Biochemist: The target is a bacterial thioredoxin-dependent peroxiredoxin: MNFPFTNGDKAFDFQLTDCLGKEWRLSDHSGKLVCLYFARGEYCPTTRGEFAYFNAFARLFKKMNCEFVFVVNGGRAEHAKFAKDLRIALPILVDDDGAIGEKYGIYGVNHNDMKRDDYKNYIAPGVYLIDVEGEISAFWLASAPRGLPSPESILGILGYAEHNNGKY

The starting binder is an antibody Fv: VH: EVQLQQSGTVLARPGASVKMSCKASGYNFEIFAMHWVKQRPGQGLEWIGTIFPELGIASYNQKFKGKAKLTAVTSASTAYMEVSSLTNEDSAVYYCTRSFAGGIYPLGYWGQGTSVTVSS VL: DVLMTQTPLSLPVSLGDQASISCRSSQSDEYSNVLNFPEWYLQKPGQSPKLLIYKVSKRLSGVPDRFSGSGSGTDFTLKISRVEAEDLGVYYCFQGVYGPTFGGGTKLEIK

Predicted starting complex, target first:
């Protein structure tokens, strides 16, 4: 019911503005590998740690021809401050009404650590890898037994895509 | 030609620490990750962790957190692993290994191994 | 983490026989659709492991064409069409995508 994709499906195009006001559109990154990390927000201590850790690999993602972005559900000013304070170089896209997350099957779920009672702003995290032709090659959901990938796992997969003309 | 030359055999007592080295040549050491793998006598291969010299970051198998410490000295093109609080379970051959291409896998280049024996 | 289960643990053969080694990954794809690109390594006695096959079926340069890899999903196979003496040793499957994990090994040995 909840998950709309299989391998090889085209990713839904979209445009969002990052927390620093810069526009970002998926289709502008054709010819690159793209990683979309739909995450909780900076209000979550675990998510803050994940953002910092993934950000430490930003140069390697770029060297692997990978556009890596986070997608959060609102909190533009809070994420702008977070990005400045921790020098986050990876874009943090703001999905104000959760519409993009919903198209990717990423819905809010009820968790004890939510700072707000608004379920629309609460994201069950997920990661998508998209190839140079805009096709979904892999995805992870936080609710799955394997959980979410590490930056190391993503780098491993990116290496295989590099050897296969940007296809996974 | 990529080569990984590991330090020599170590005989150690329980409770001690050992620091072994993996000297790399034939490539730009800084831009490739280096993995470490353990193999006890007559047993299989076990991933210990990975160091990313460019980033100064090491990632560990949970089993080896606190047991192994990975470091690198880029100017010497050398990766190091220190194994602490040695017990008989730490007696093994330890390999360093690097991917053969971009990314961090597959593991195409292997050192010759460093044998560590822990005895009382 | 993903478990890599190899069978058999020991595979006695005569020279010239075909050999087949199985590797199965543990995973749940109920909520995720992820890539599984096993690699195969051979470790001869007294030597370091050597990469044979990566990305399921791609042979490393210099690996004889009697070695072939196949499989999909969670089930993967390494085949040796005509075993030679130099092929004896322990074979390991490996995956790095979900945290680096080796299979338990399969010893290819003479009957």

Structural biologist: All structures and binding outcomes here are computed predictions, not measurements.

Biochemist: Numbering each chain sequentially, is heavy Ile57Ser/Ile104Phe predicted to bind more tightly than the start?

Structural biologist: No, predicted binding is far weaker. Originally, heavy Ile57 rests against target Phe57, and heavy Ile104 against target Glu152, Leu155 and Gly156. Serine offers less nonpolar surface and phenylalanine may crowd the target helix, but the variant cannot be placed reliably, so both explanations are inferences.

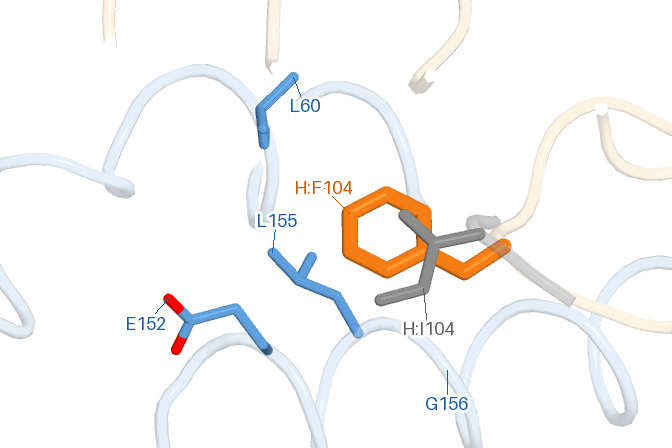
Heavy Ile104Phe, with the old side chain gray, the new one orange, and target Leu60, Glu152, Leu155 and Gly156 blue. Only one of the repeated predictions is pictured each time, with dashes for its possible hydrogen bonds; the text follows the consensus of the predictions, so the two can differ.

Biochemist: Is heavy Gly103Asn/Ile104Asn a stronger or weaker predicted binder than the start?

Structural biologist: A far weaker one, with no dependable modelled complex. Heavy Gly103 originally skims target Met64, Leu155, Gly159 and Glu162. Asparagines here and at heavy 104 may push polar amides against a partly oily surface.

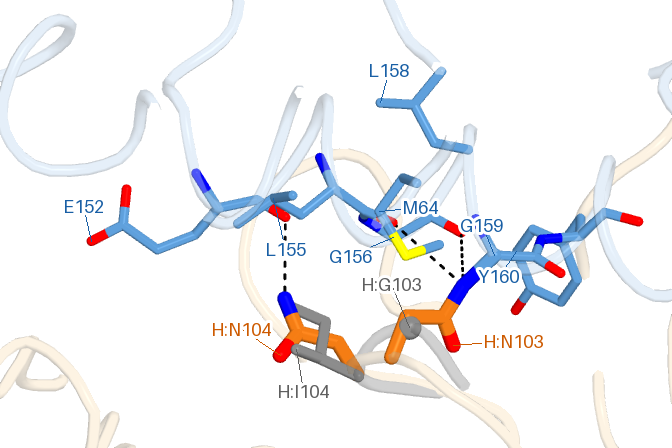
Heavy Gly103Asn/Ile104Asn with target Met64, Glu152, Leu155, Gly156 and Gly159.

Biochemist: Following heavy Phe52Gln with light Phe37Ile, how does binding compare?

Structural biologist: It is predicted to be much worse. Heavy Phe52 normally lies against target Phe57, Leu60 and Glu152, and light Phe37 against target Tyr160 and Tyr168. Losing either ring could matter, but the new arrangement is uncertain.

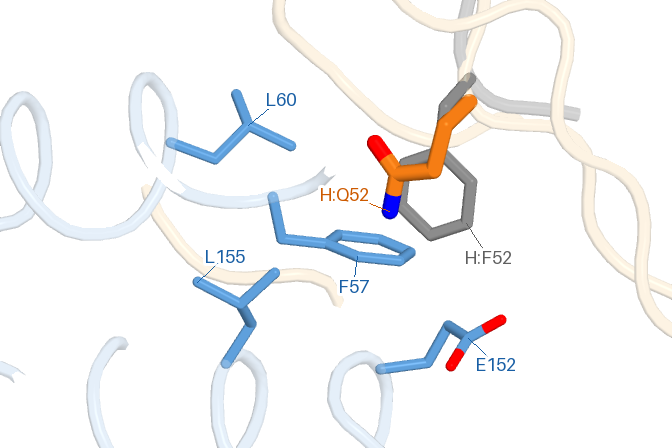
Heavy Phe52Gln with target Phe57, Leu60, Glu152 and Leu155.

Biochemist: Does heavy Phe52Met alone tighten predicted binding?

Structural biologist: No, it weakens it greatly, and no trustworthy pose emerges. Methionine is still hydrophobic, which suggests that the patch around target Phe57 and Leu60 prefers a flat, rigid ring.

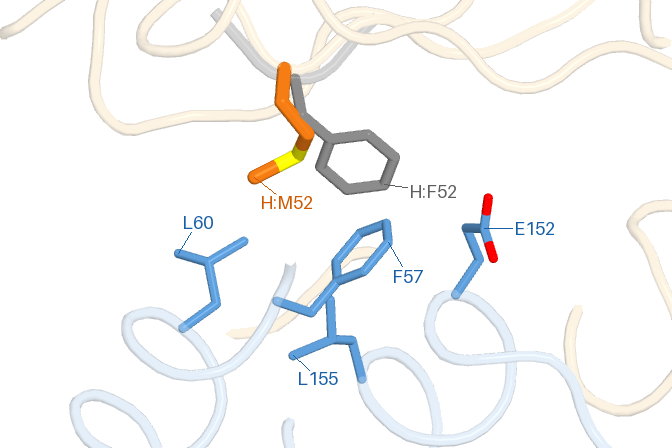
Heavy Phe52Met, laid onto the earlier pose, with target Phe57, Leu60, Glu152 and Leu155.

Biochemist: Is heavy Tyr105Lys with light Leu35Ile expected to be stronger or weaker?

Structural biologist: Far weaker, and its modelled placement is unreliable. In the start, heavy Tyr105 covers target Gly156 and Tyr160, while light Leu35 meets target Tyr168. Trading a broad ring for a flexible charge may be costly, though isoleucine's different branching could contribute.

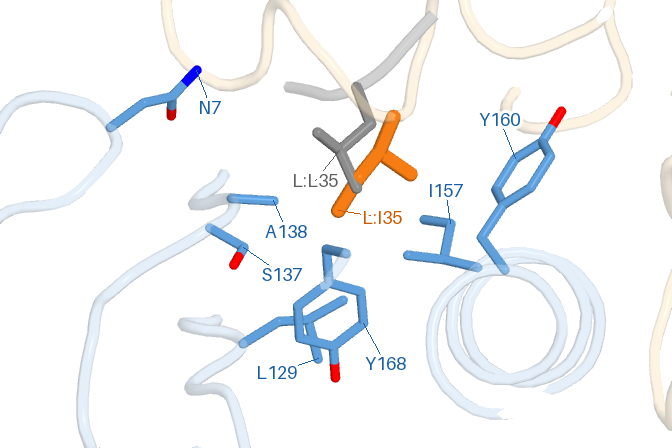
Light Leu35Ile with target Asn7, Ala138, Ile157, Tyr160 and Tyr168.

Biochemist: How does heavy Ile31Leu with light Gly96Glu compare?

Structural biologist: Computed binding is much worse. Heavy Ile31 only grazes target Lys63, and light Gly96 has no consistent partner. Those contacts don't explain the loss, and there is no credible new complex to inspect.

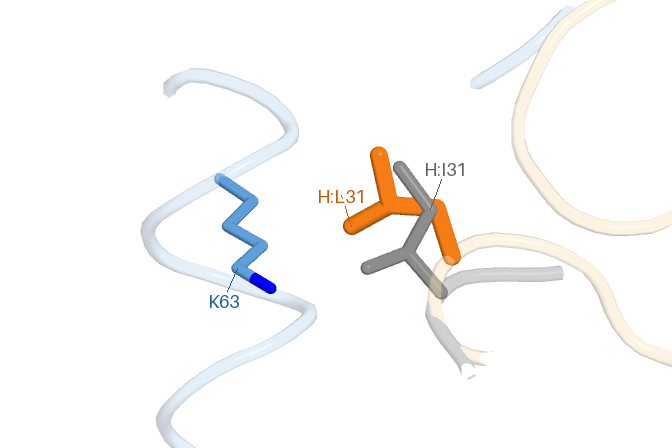
Heavy Ile31Leu, laid onto the earlier pose, with target Lys63.

Biochemist: Is heavy Ile57Pro with light Asn33Gly/Val34Ala predicted to bind more tightly?

Structural biologist: No, far more weakly, with its position unresolved. Light Asn33 originally hydrogen-bonds to target Asn7 and pairs backbones with target Phe139, while light Val34 touches target Trp140 and Arg146. Smaller residues may loosen this hold on the strand, and proline may disturb the heavy loop beside target Phe57.

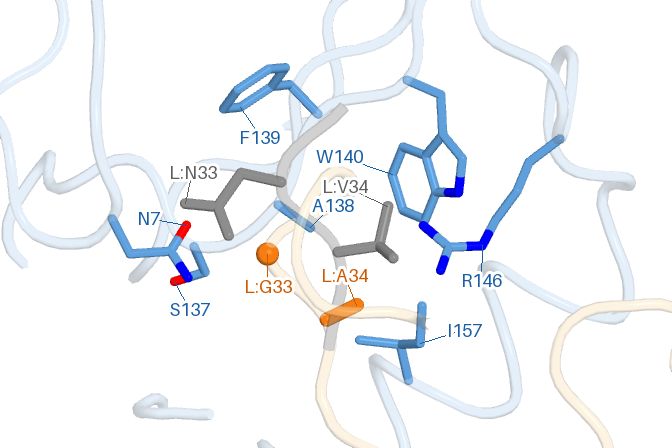
Light Asn33Gly/Val34Ala with target Asn7, Phe139, Trp140 and Arg146.

Biochemist: Which describes light Pro38Leu, stronger or weaker?

Structural biologist: A stronger predicted binder, and it becomes the working design. Neither residue contacts the target consistently, so the effect is probably indirect, perhaps a release of proline's constraint on the loop. Light Y31's neighbourhood shifts: this tyrosine leaves target Ala144 and pairs backbones with target Leu141. Heavy Gly102 gains a backbone hydrogen bond to target Glu162, and heavy Pro106 settles against target Tyr160.

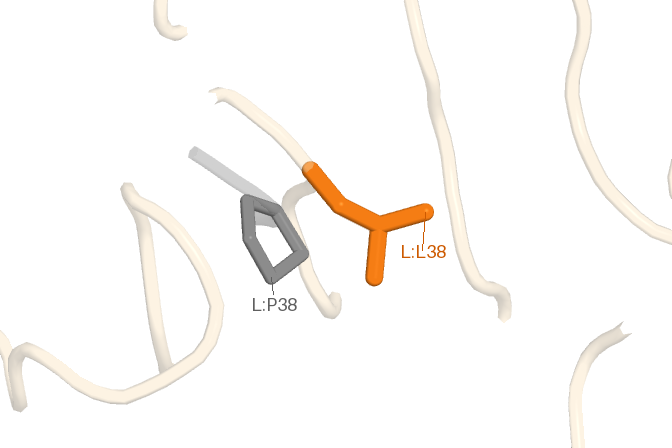
Light Pro38Leu, with no target residue close enough to draw.

Biochemist: Following light Phe37Leu, how does binding compare with the working design?

Structural biologist: It is predicted to be worse. The phenylalanine touches target Ala138, Ile157, Tyr160 and Tyr168. Leucine keeps only Ile157 and Tyr160, and the backbone hydrogen bond to Tyr160 disappears. It seems too small to span this site.

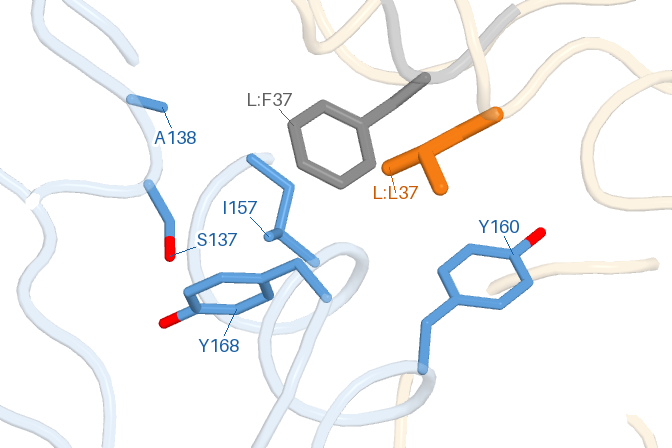
Light Phe37Leu with target Ala138, Ile157, Tyr160 and Tyr168.

Biochemist: Does heavy Ile57Asn with light Tyr54Asn tighten modelled binding?

Structural biologist: No, it weakens it. Heavy Asn57 loses isoleucine's contact with target Phe57, whereas light Asn54 still reaches target Tyr160. Heavy Ser59 also loses its hydrogen bond to target Tyr53. Reduced nonpolar packing is a plausible cause, but neither swap is tested alone.

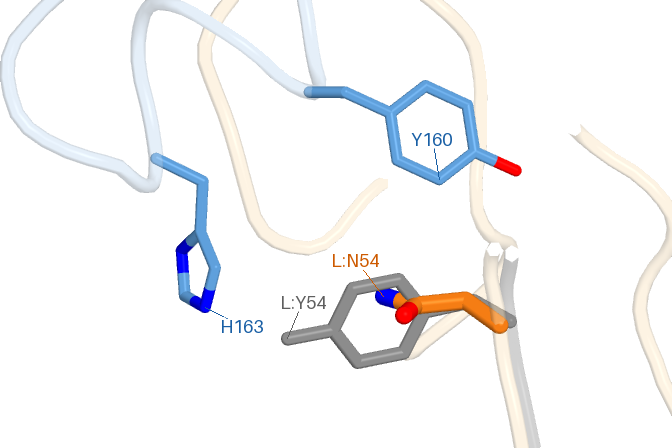
Light Tyr54Asn with target Tyr160 and His163.

Biochemist: Is heavy Phe100Leu/Pro106Leu stronger or weaker?

Structural biologist: Stronger in the prediction, so both swaps enter the working design. Heavy Leu100 brushes target His163, where phenylalanine had no lasting contact. Heavy Leu106 keeps target Tyr160 and adds His163. Nearby, heavy Ala101 shifts from target His163 to Gly159 and Glu162, and heavy Ile104 releases target Glu152 and Leu155. The loop appears to reseat along the helix, though the credit can't be divided.

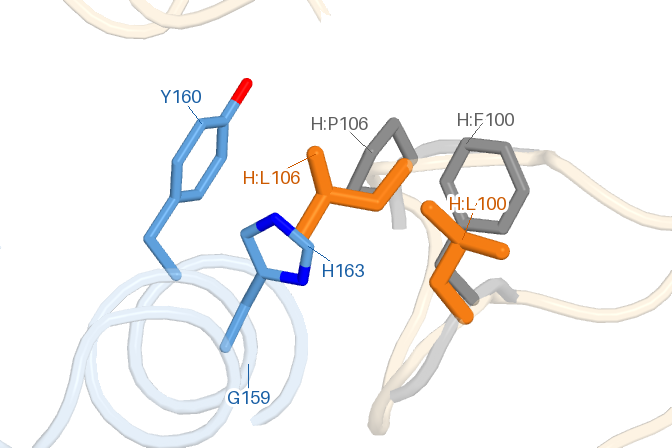
Heavy Phe100Leu/Pro106Leu with target Gly159, Tyr160 and His163.

Biochemist: How does heavy Ile31Met/Leu106Tyr with light Tyr98Val compare?

Structural biologist: Predicted binding is far worse. Heavy Met31 engages target Lys63 more fully, and heavy Tyr106 retains target Tyr160 and His163. Light Val98 touches target Gly147 instead of Trp140, and light Gln27 loses a hydrogen bond to target Arg146. Lost aromatic packing at light 98 or extra bulk at heavy 106 could be responsible.

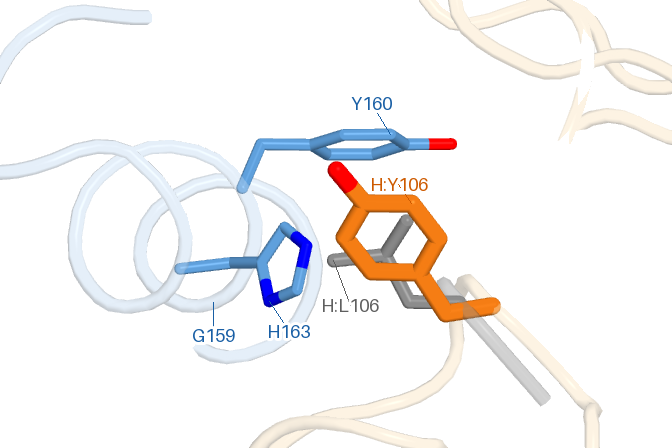
Heavy Leu106Tyr with target Gly159, Tyr160 and His163.

Biochemist: Is heavy Phe52Leu expected to bind more tightly than the working design?

Structural biologist: No, computed binding is far weaker. Leucine keeps target Phe57 and Leu60 but misses Glu152 and Leu155, and heavy Ile57 slips off target Phe57. Together with the methionine design, this suggests that the ring's shape lets it bridge the neighbouring helices.

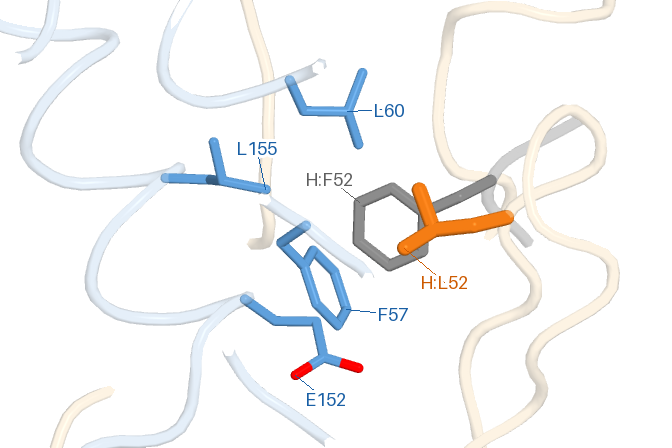
Heavy Phe52Leu with target Phe57, Leu60, Glu152 and Leu155.

Biochemist: Is light Ser32Arg/Val97Gln stronger or weaker?

Structural biologist: A weaker predicted binder. Light Arg32 loses serine's contact with target Trp140. Light Val97 nestles against target Trp140 and Ile157 and makes a backbone hydrogen bond to target Ser153; glutamine replaces all that with a backbone hydrogen bond to Trp140. Long polar side chains may fit poorly here.

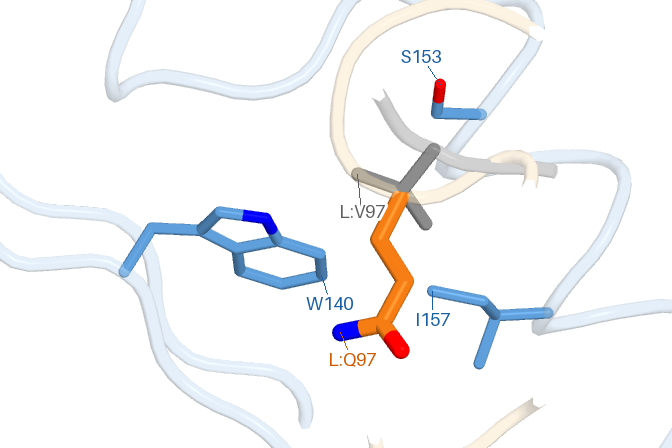
Light Val97Gln with target Trp140, Ser153 and Ile157.

Biochemist: Following heavy Leu55Val/Ile104Gly/Leu106Pro, how does binding compare?

Structural biologist: It is predicted to be better, making this the working design. Heavy Val55 preserves the contacts with target Phe57 and Leu60. Heavy Ile104 by now only grazes target Gly156, whereas glycine forms a backbone-to-backbone hydrogen bond with target Leu155, perhaps because it can approach more closely. The restored heavy Pro106 keeps target Tyr160 and gives up His163, against which heavy Leu100 now rests. No single swap can claim the gain.

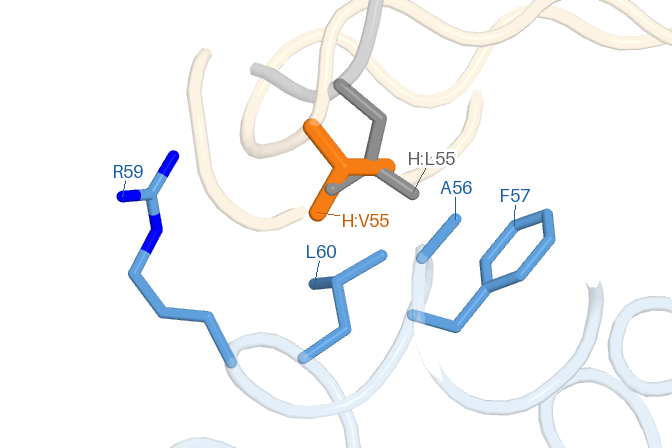
Heavy Leu55Val with target Ala56, Phe57, Arg59 and Leu60.

Biochemist: Does heavy Gly102Glu tighten predicted binding?

Structural biologist: No, it is essentially unchanged, so glycine stays. Glycine lightly touches target Met64, Gly159 and Glu162. Glutamate makes fuller contact with Met64 and Glu162 but brings like charges together, and light Tyr54 loses its hydrogen bond to target His163. These effects may cancel.

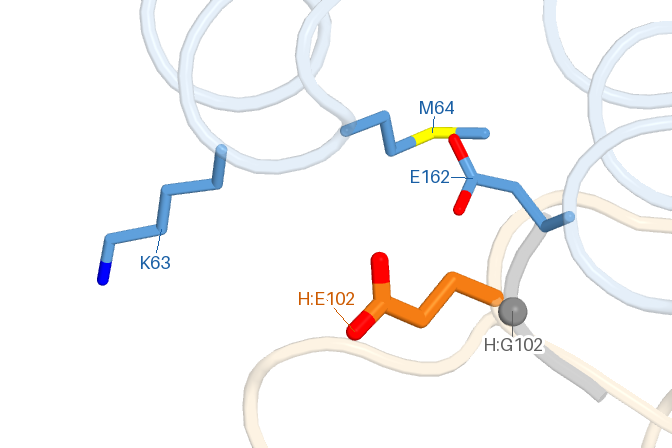
Heavy Gly102Glu with target Lys63, Met64 and Glu162.

Biochemist: Which design comes out best overall?

Structural biologist: The one carrying heavy Leu55Val/Phe100Leu/Ile104Gly and light Pro38Leu. Its interface is confidently modelled, and it is predicted to bind far better than the start: VH: EVQLQQSGTVLARPGASVKMSCKASGYNFEIFAMHWVKQRPGQGLEWIGTIFPEVGIASYNQKFKGKAKLTAVTSASTAYMEVSSLTNEDSAVYYCTRSLAGGGYPLGYWGQGTSVTVSS VL: DVLMTQTPLSLPVSLGDQASISCRSSQSDEYSNVLNFLEWYLQKPGQSPKLLIYKVSKRLSGVPDRFSGSGSGTDFTLKISRVEAEDLGVYYCFQGVYGPTFGGGTKLEIK

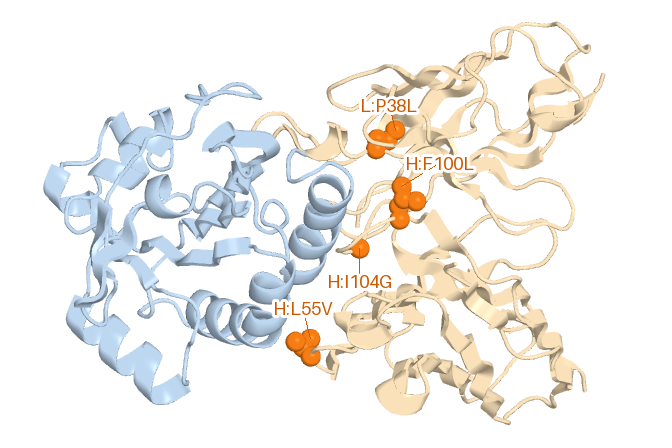
The final complex, with the target pale blue, the binder pale orange and side chains differing from the start as orange spheres.

Biochemist: What does this target want from a binder?

Structural biologist: The predictions most clearly favor phenylalanine at heavy 52, bridging target Phe57, Leu60, Glu152 and Leu155, and at light 37, among target Ala138, Ile157, Tyr160 and Tyr168. The favored design also keeps nonpolar side chains at heavy 55 and 57 against target Phe57, and salt bridges from heavy Glu54 to target Arg59 and Lys63, although that glutamate is never varied.

Along the target helix from Leu155 to His163, they favor a close-fitting loop with heavy Leu100, Ala101, Gly104, Tyr105 and Pro106. At the target strand, they favor backbone pairing by light Tyr31 and Asn33, probably helped indirectly by light Leu38.

They argue against replacing either phenylalanine with a nonaromatic residue, and show no benefit from an acid beside target Glu162. More tentatively, since these swaps come in combinations, they discourage polar residues at heavy 57 or light 97, and lysine at heavy 105.